# Reading a nanobody interface with RutF

The starting design is a 118-residue nanobody against RutF, an NADH-dependent FMN reductase from Pseudomonadota.

Target: MAIEPELYKTGMRRLTAGVTIITTLADGQRRGLTATAVCSVSATPPTLLCCVNRQGSAHDAIVSSGLFAINVLTADDHALAERFSGAEIGEARFSTGDWDVLQTGAPILKSALVGFDCRVVQTFDGSTHSIFLGEVVAQRIGVGEPLCYLGGSYGSFHDLEALLALR

Starting nanobody: QVQLVETGGGLVQPGGSLKLSCAASGSISNFDSMGWYRQAPGKQRELVATMFRSGGIRSEDSVKGRFTISRDNAKNTVYLQMNSLKPEDTAVYYCNAFELASLSDEYWGQGTQVTVSS

A model of the two together, with the target as the first chain:
């Protein structure tokens, strides 16, 4: 018998994550959401995965288009993370931020710490979420401090050695 | 797994008021945002108002000054107080919640109809 979902979520709030915006393009319309459920799978070939709620609007767009991008955020884009996590819906989410494309047509944030442009190569049933396995076909590397998430709070990365030197 | 249930919709005359409630089946303190969206016939769903965990609020310009979002963490409920209602406010109103921790979870209620007509 699995543990209770709220107990599970309590444990997962201890896992620090980088904040991303997952984006796609379907039928001429852009969709996207803020997400932390992104993981590297392989470098040969270059492959990552993301988990997307099956009831969210971006899910069906990724299924139909077969493409997505992972936009890893810098700390300067905290407001954009909020916009893609409940401040707007659909195409209106993209009215702020500076969005471009690389190869697939999925929106790539120019200010991202890194943007991974992906084609879906396999999809797995993750119960409430689909797991999209994406081959990375292009990327854009930017600069900045990463936006982090831990326990319901946004933060940034601090070099531990630098912090200890200030004591 | 979280369920959101909207109540408080109905028929009201122009200029009237309604208060919508959205009760969550779990603690709302863990949501990064909770808010209200609406969809009129033949239109795209649009934001009405959202409250973030930080206490920040975002509202559509056409409802500012007329609609107020609030929440009661003890009752796991978010509210939309709707005043000075106009016929163009007629829509199905949906409760939404977003939780970022570990997975990006987005929850929608089933909607409640608001109709503003004489």
């Amino acid at each position: 018998m699995a543990i209770e979902p709220e107990l599970y979520k309590t444990g997962m709030r201890r896992l620090t994550a980088g904040v991303t915006i997952i984006t796609t393009l379907a039928d001429g319309q852009r969709r996207g959401l803020t997400a932390t459920a992104v993981c590297s799978v392989s470098a040969t070939p270059p492959t990552l995965l993301c988990c997307v709620n099956r009831q969210g609007s971006a899910h069906d767009a990724i299924v139909s288009s077969g493409l997505f991008a992972i936009n890893v955020l810098t700390a300067d884009d905290h407001a954009l993370a909020e916009r893609f996590s409940g401040a707007e819906i659909g195409e209106a989410r993209f009215s702020t931020g500076d969005w471009d494309v690389l190869q697939t047509g999925a929106p790539i944030l120019k200010s991202a710490l890194v943007g991974f442009d992906c084609r879906v190569v396999q999809t797995f049933d993750g119960s409430t979420h689909s797991i999209f396995l994406g081959e990375v076909v292009a990327q854009r590397i930017g600069v900045g401090e990463p936006l982090c998430y831990l326990g319901g709070s946004y933060g940034s990365f601090h070099d531990l050695e630098a912090l200890l030197a200030l004591r | 797994q979280v369920q959101l249930v909207e109540t408080g919709g109905g028929l009201v005359q122009p200029g009237g008021s309604l208060k919508l409630s959205c009760a969550a089946s779990g603690s709302i303190s863990n949501f990064d945002s909770m808010g209200w969206y609406r969809q009129a016939p033949g239109k795209q769903r649009e934001l009405v108002a959202t409250m973030f965990r930080s206490g920040g609020i975002r509202s559509e310009d056409s409802v500012k000054g007329r609609f107020t979002i609030s929440r009661d963490n003890a009752k796991n409920t978010v509210y939309l107080q709707m005043n000075s209602l106009k016929p163009e406010d007629t829509a199905v109103y949906y409760c939404n919640a977003f939780e970022l921790a570990s997975l990006s979870d987005e929850y929608w209620g089933q909607g409640t109809q608001v109709t503003v007509s004489s």

Residues are numbered sequentially along each chain, not by an antibody scheme. The nanobody's CDR3 lies across the target's residues 34–36, reaching Lys9 and Arg13 on a helix, as well as His129. CDR1 meets the target's Tyr149, while CDR2 and the framework cover its Ser85–Ile89 loop.

All structures and all effects of sequence changes here are computed, not measured. Each design makes replacements in the current lead, the best nanobody so far, and is compared with it.

## Design 1: F52N and F98Y

Phe52 in CDR2 rests against the target's Glu82 and Ala87, and Phe98 in CDR3 against its Thr34 and Ser85. Replacing both is predicted to leave binding about the same, so the lead stays. Tyr98 hydrogen-bonds to the Thr34 backbone, but Asn52 only grazes Glu82, and the binder's Ser33 and Thr50 lose hydrogen bonds. Gains and losses may cancel.

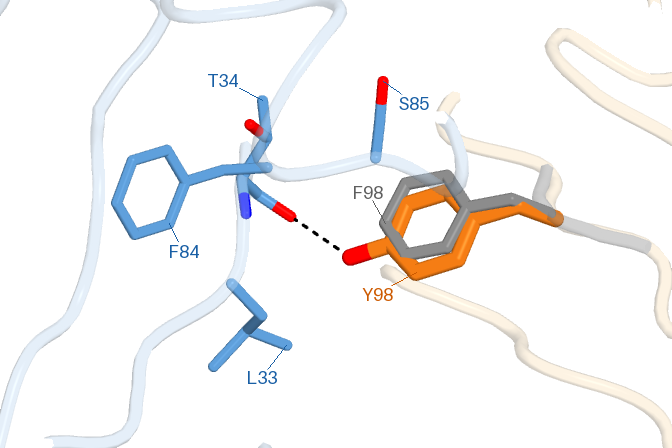
F98Y beside the target's Thr34 and Ser85, with the old side chain gray, the new one orange and target residues blue. Each close-up shows one of several predicted models, with close polar atoms joined by dashes; only those that persist from model to model count as bonds in the text.

## Design 2: D105S

Asp105 in CDR3 hydrogen-bonds to the target's Asn53 and His129. With serine, expected binding is essentially unchanged, and the lead stands. Ser105 keeps the His129 bond, suggesting that a small, neutral polar group can suffice here.

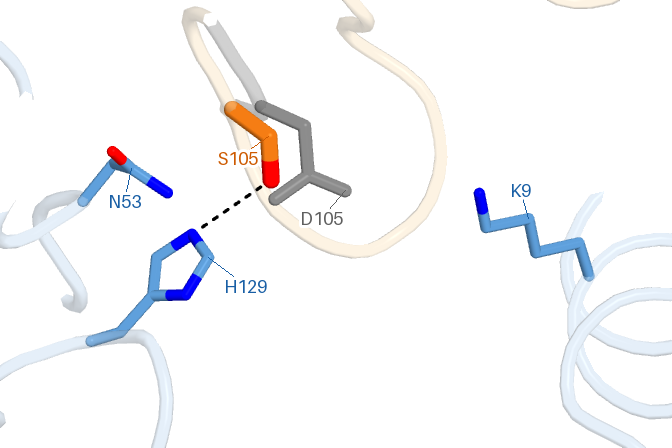
D105S with the target's Asn53 and His129.

## Design 3: A101S and S102G

In CDR3, Ala101 brushes the target's Arg13, Thr36 and Tyr149, while Ser102 leans on its Met12. The pair is predicted to boost binding and becomes the current lead. Ser101 sits more firmly against Arg13, and Gly102 only skims the surface. A hydroxyl may suit the arginine, and glycine may let the loop settle, but neither replacement is tested alone.

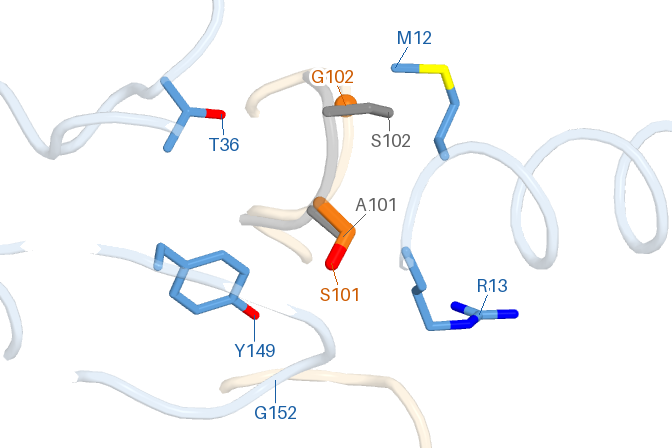
A101S and S102G near the target's Met12, Arg13 and Thr36.

## Design 4: F52L and R53Y

Phe52 contacts the target's Glu82 and Ala87, and its CDR2 neighbor Arg53 lies against the target's Gly152. This design is expected to be a weaker binder and is dropped. Both new side chains make only glancing contact, and the binder's Glu99 loses its salt bridge to the target's Arg13. A looser CDR2 fit may be responsible.

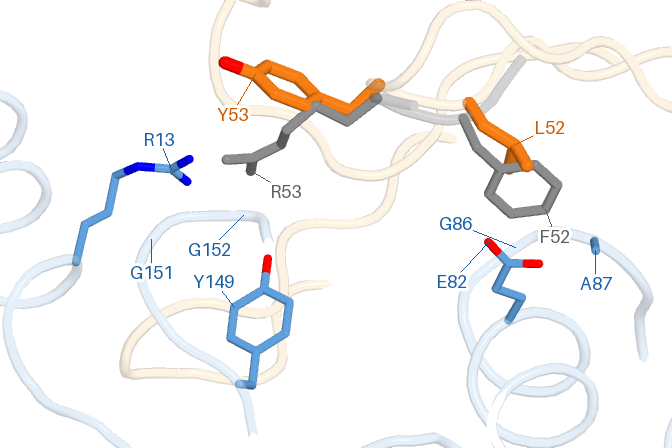
F52L and R53Y with the target's Glu82, Ala87 and Gly152.

## Design 5: E99D and L100F

In CDR3, Glu99 forms salt bridges with the target's Lys9 and Arg13. Leu100 nestles among the target's residues 34–36, Tyr149 and Tyr154, with a backbone hydrogen bond to Thr36. Together the replacements are predicted to diminish binding and are discarded. Asp99 bridges only to Lys9, while Phe100 reaches the target's Val19 but loses the backbone bond. The shorter acid, the bulkier ring or both could be at fault.

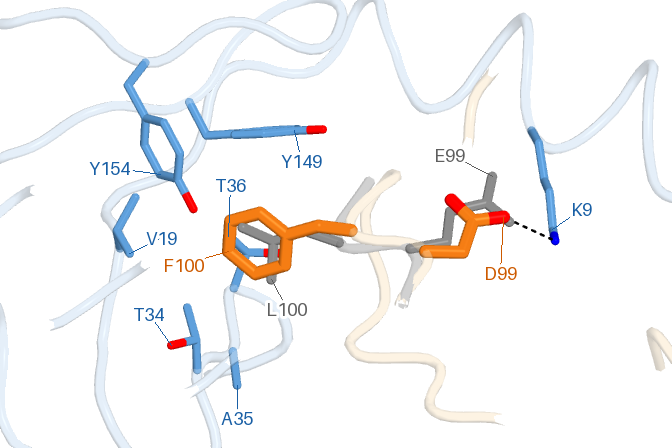
E99D and L100F among the target's Lys9, Val19, Thr36 and Tyr149.

## Design 6: G102R

Gly102 lightly touches the target's Met12, Thr36 and Ala37. Arginine here gives an expected weaker binder, so glycine stays. Arg102 lies against the target's Met12, Leu15 and Ala17, and backbone hydrogen bonds rearrange along CDR3. A long, charged side chain probably fits this largely nonpolar patch poorly.

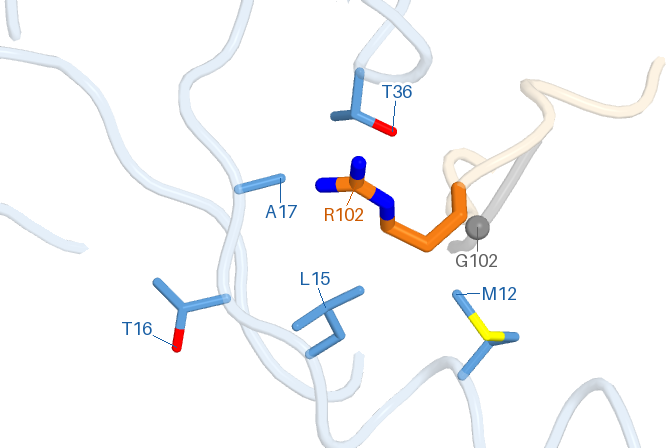
G102R beside the target's Met12, Leu15 and Ala17.

## Design 7: L103V

Leu103 in CDR3 sits against the target's Cys51 and His129. Valine makes little difference to predicted binding and is not adopted. It keeps His129 and trades Cys51 for the target's Ala37, so either aliphatic side chain seems to serve.

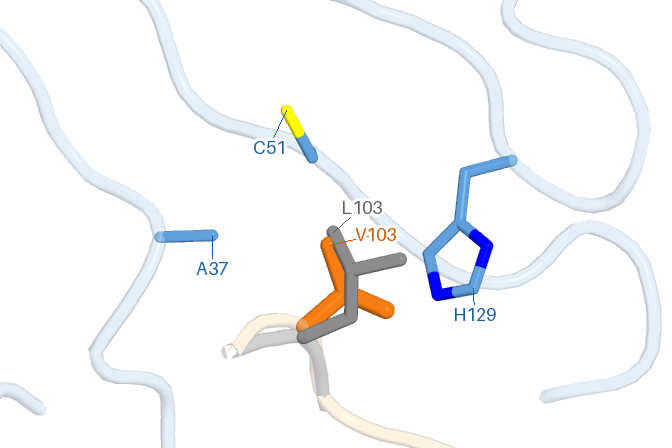
L103V with the target's Ala37, Cys51 and His129.

## Design 8: S104T

Ser104 in CDR3 hydrogen-bonds to the target's Thr34 backbone, touches Ala35 and bonds to His129 through its own backbone. The threonine design is expected to bind about as well, leaving the lead in place. Both hydrogen bonds survive, and packing shifts to the target's Leu33. The retained hydroxyl likely explains the tolerance.

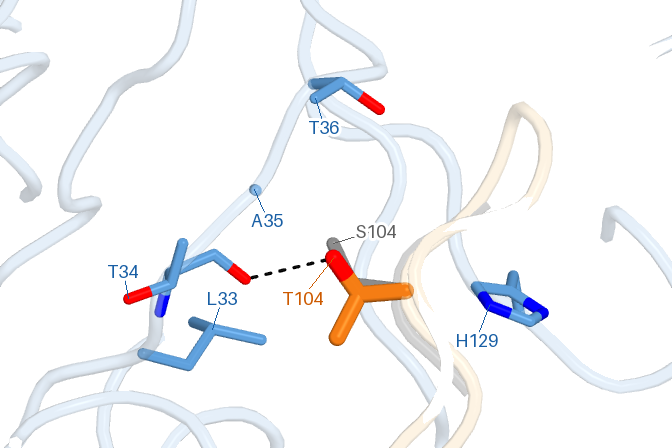
S104T alongside the target's Leu33, Thr34 and His129.

## Design 9: G102F and Y107R

Gly102 has only faint contacts, while Tyr107 in CDR3 hydrogen-bonds to the target's Lys9. This combination is predicted to diminish binding and is set aside. Phe102 presses against the target's Lys9, Met12 and Arg13, Arg107 brings positive charge near Lys9, and the binder's Glu99 loses its bridge to that lysine. Crowding and repulsion are both plausible causes.

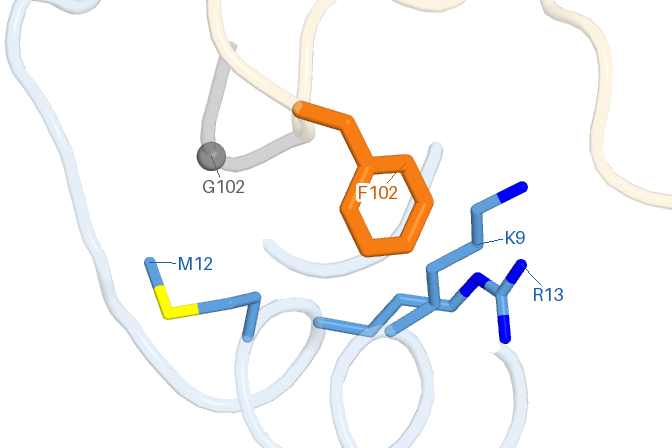
G102F against the target's Lys9, Met12 and Arg13.

## Design 10: R53Y

Arg53, which rests on the target's Gly152, is now replaced alone. The result is an expected weaker binder, so arginine remains. Tyr53 finds no stable partner, and the binder's Glu99 again loses the target's Arg13. Arginine's flexible reach may suit this glycine-rich loop better than a ring does. This replacement could account for the decline in design 4.

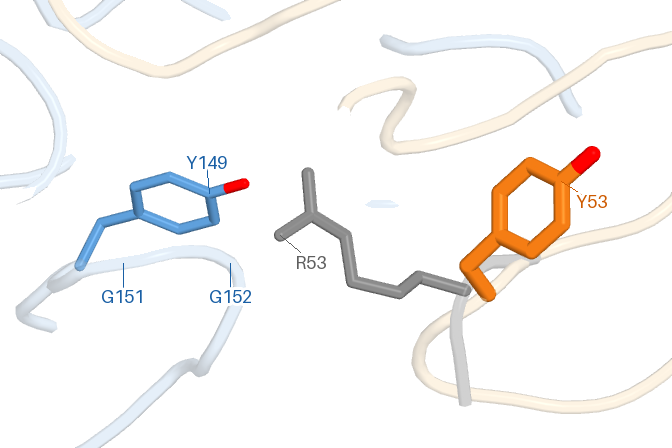
R53Y near the target's Tyr149, Gly151 and Gly152.

## Design 11: R53S and S104G

Arg53 meets the target's Gly152, and Ser104 bonds to its Thr34 and His129. Shortening both is predicted to diminish binding sharply, and the lead is retained. Ser53 scarcely reaches Gly152, and Gly104 loses both hydrogen bonds. Loosening two separate sites probably explains the size of the drop, though their shares are unknown.

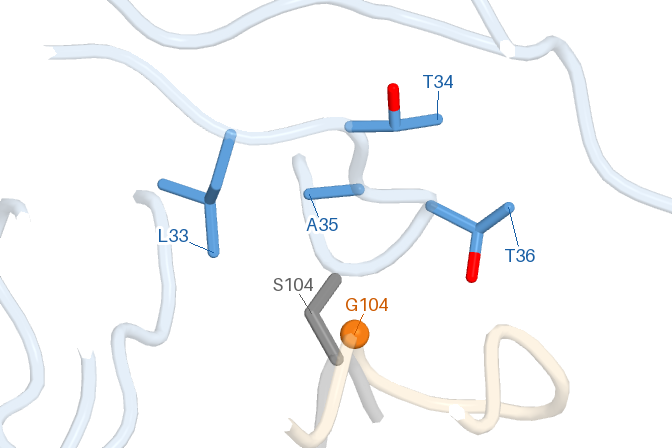
S104G beside the target's Leu33, Thr34 and Ala35.

## Design 12: D105K and E106D

Asp105 bonds to the target's Asn53 and His129, while Glu106 in CDR3 skims its Asn53 and residues 55–57. A much weaker binder is expected, and neither replacement is kept. The prediction cannot place this nanobody reliably, so its contacts offer no explanation. Reversing the charge at 105 is a suspect, but E106D may contribute.

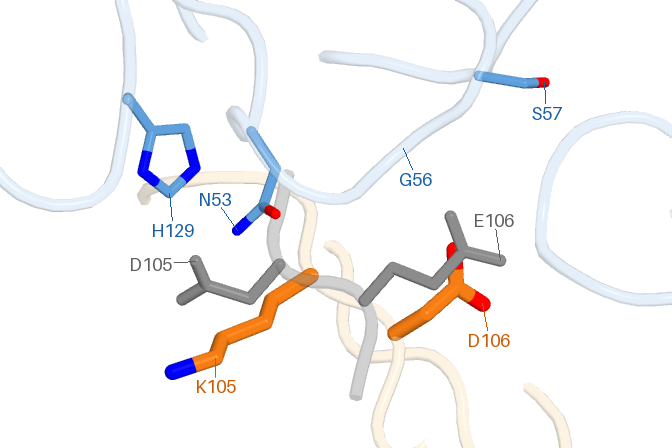
D105K and E106D with the target's Asn53, Ser57 and His129.

## Design 13: S33Y and D105S

Ser33 in CDR1 hydrogen-bonds to the target's Ser85 backbone, and Asp105 to its Asn53 and His129. Predicted binding falls steeply, so the lead holds. Tyr33 bonds to the target's Gly86 instead, the binder's Thr50 loses that residue, and Ser105 makes only slight contact. D105S alone was neutral in the starting design, which points toward tyrosine's bulk or the combination.

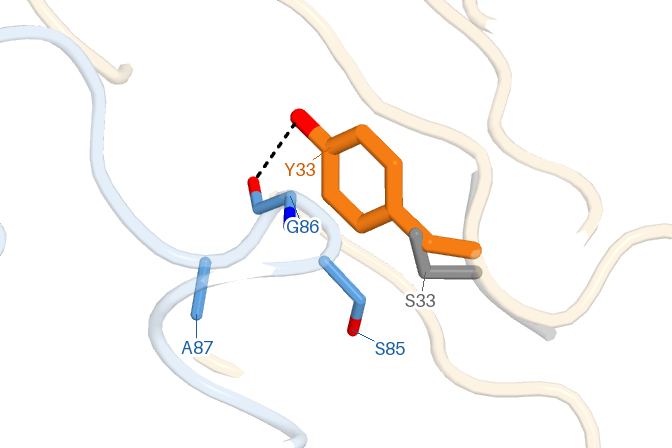
S33Y at the target's Ser85, Gly86 and Ala87.

## Design 14: F52Y

Phe52 lies against the target's Glu82 and Ala87. Adding a hydroxyl is predicted to diminish binding, and phenylalanine stays. Tyr52 keeps Glu82 but loses Ala87, and the binder's Thr50 no longer rests on the target's Gly86. Design 1 absorbed similar losses, so these contacts do not fully explain the result.

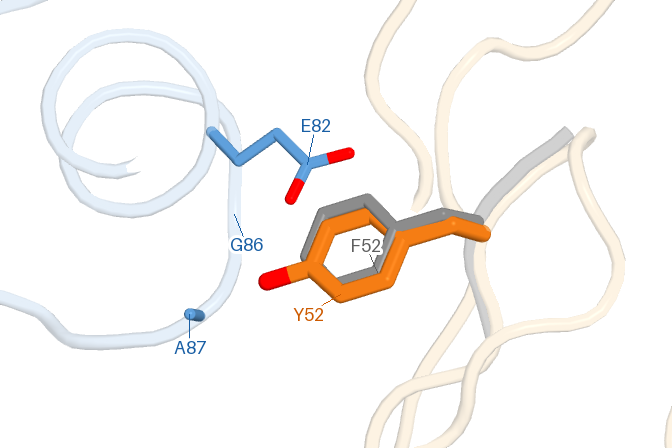
F52Y with the target's Glu82, Gly86 and Ala87.

## Design 15: S33T

Ser33 bonds to the backbone of the target's Ser85. With threonine, predicted binding holds steady, and the lead is unchanged. Thr33 preserves that bond and also touches the target's Gly86, suggesting room for an extra methyl group.

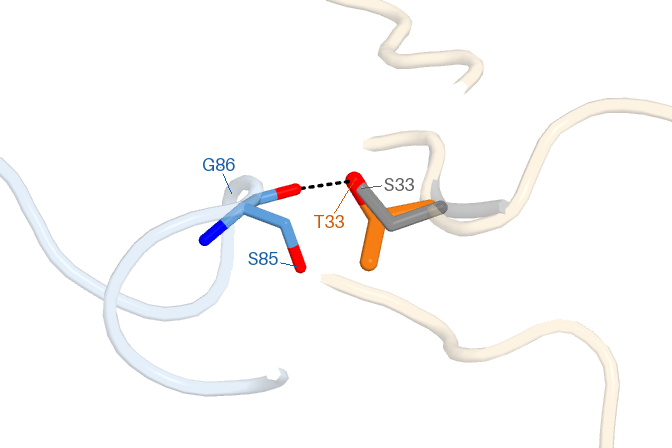
S33T beside the target's Ser85 and Gly86.

## Design 16: D32N

Asp32 in CDR1 lies against the target's Tyr149 and hydrogen-bonds to it. The asparagine design is expected to be a stronger binder and becomes the current lead. Asn32 keeps the hydrogen bond, while the binder's Thr50 shifts from the target's Gly86 to Ala87. The contacts show no obvious gain, but a neutral amide may cost less to bury than a carboxylate.

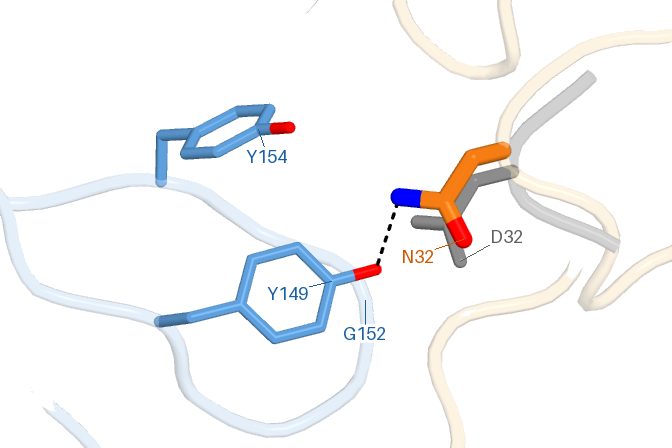
D32N near the target's Tyr149, Gly152 and Tyr154.

## What RutF wants from a binder

The best design carries D32N, A101S and S102G. It is predicted to bind much more strongly than the start, with moderate confidence in the modelled interface.

Final nanobody: QVQLVETGGGLVQPGGSLKLSCAASGSISNFNSMGWYRQAPGKQRELVATMFRSGGIRSEDSVKGRFTISRDNAKNTVYLQMNSLKPEDTAVYYCNAFELSGLSDEYWGQGTQVTVSS

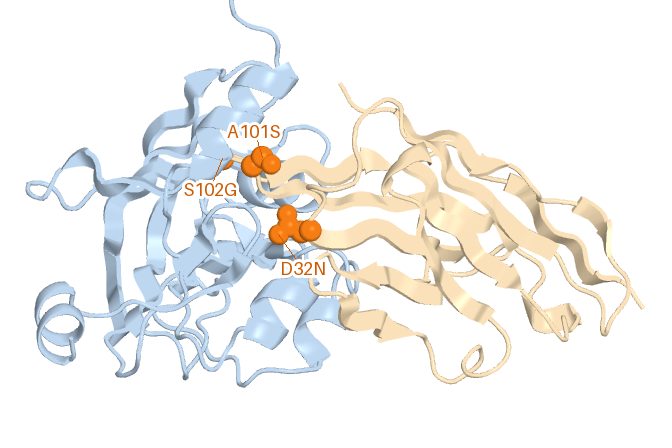
The final complex, with the target pale blue, the binder pale orange and side chains that differ from the start as orange spheres.

In CDR3, the predictions favor Glu99, Ser101 and Tyr107 as acidic or polar partners for the target's Lys9 and Arg13, with glycine at binder position 102. They favor Leu100 against the target's Thr36 and Tyr149, an aliphatic side chain at 103, a small hydroxyl-bearing one at 104, and aspartate or serine at 105.

Elsewhere they favor neutral Asn32 beside the target's Tyr149, serine or threonine at 33 for its Ser85 backbone, Phe52 by its Glu82 and Ala87, and Arg53 reaching its Gly151 and Gly152. Framework residues Tyr37, Arg45, Leu47 and Trp108 cover the target's 86–89 loop but are untested.

The predictions disfavor arginine at binder position 102 and tyrosine at 52 or 53. Evidence from paired replacements also cautions against rings at 33, 100 or 102, shortening 53, 99 or 104, and positive charge at 105 or 107.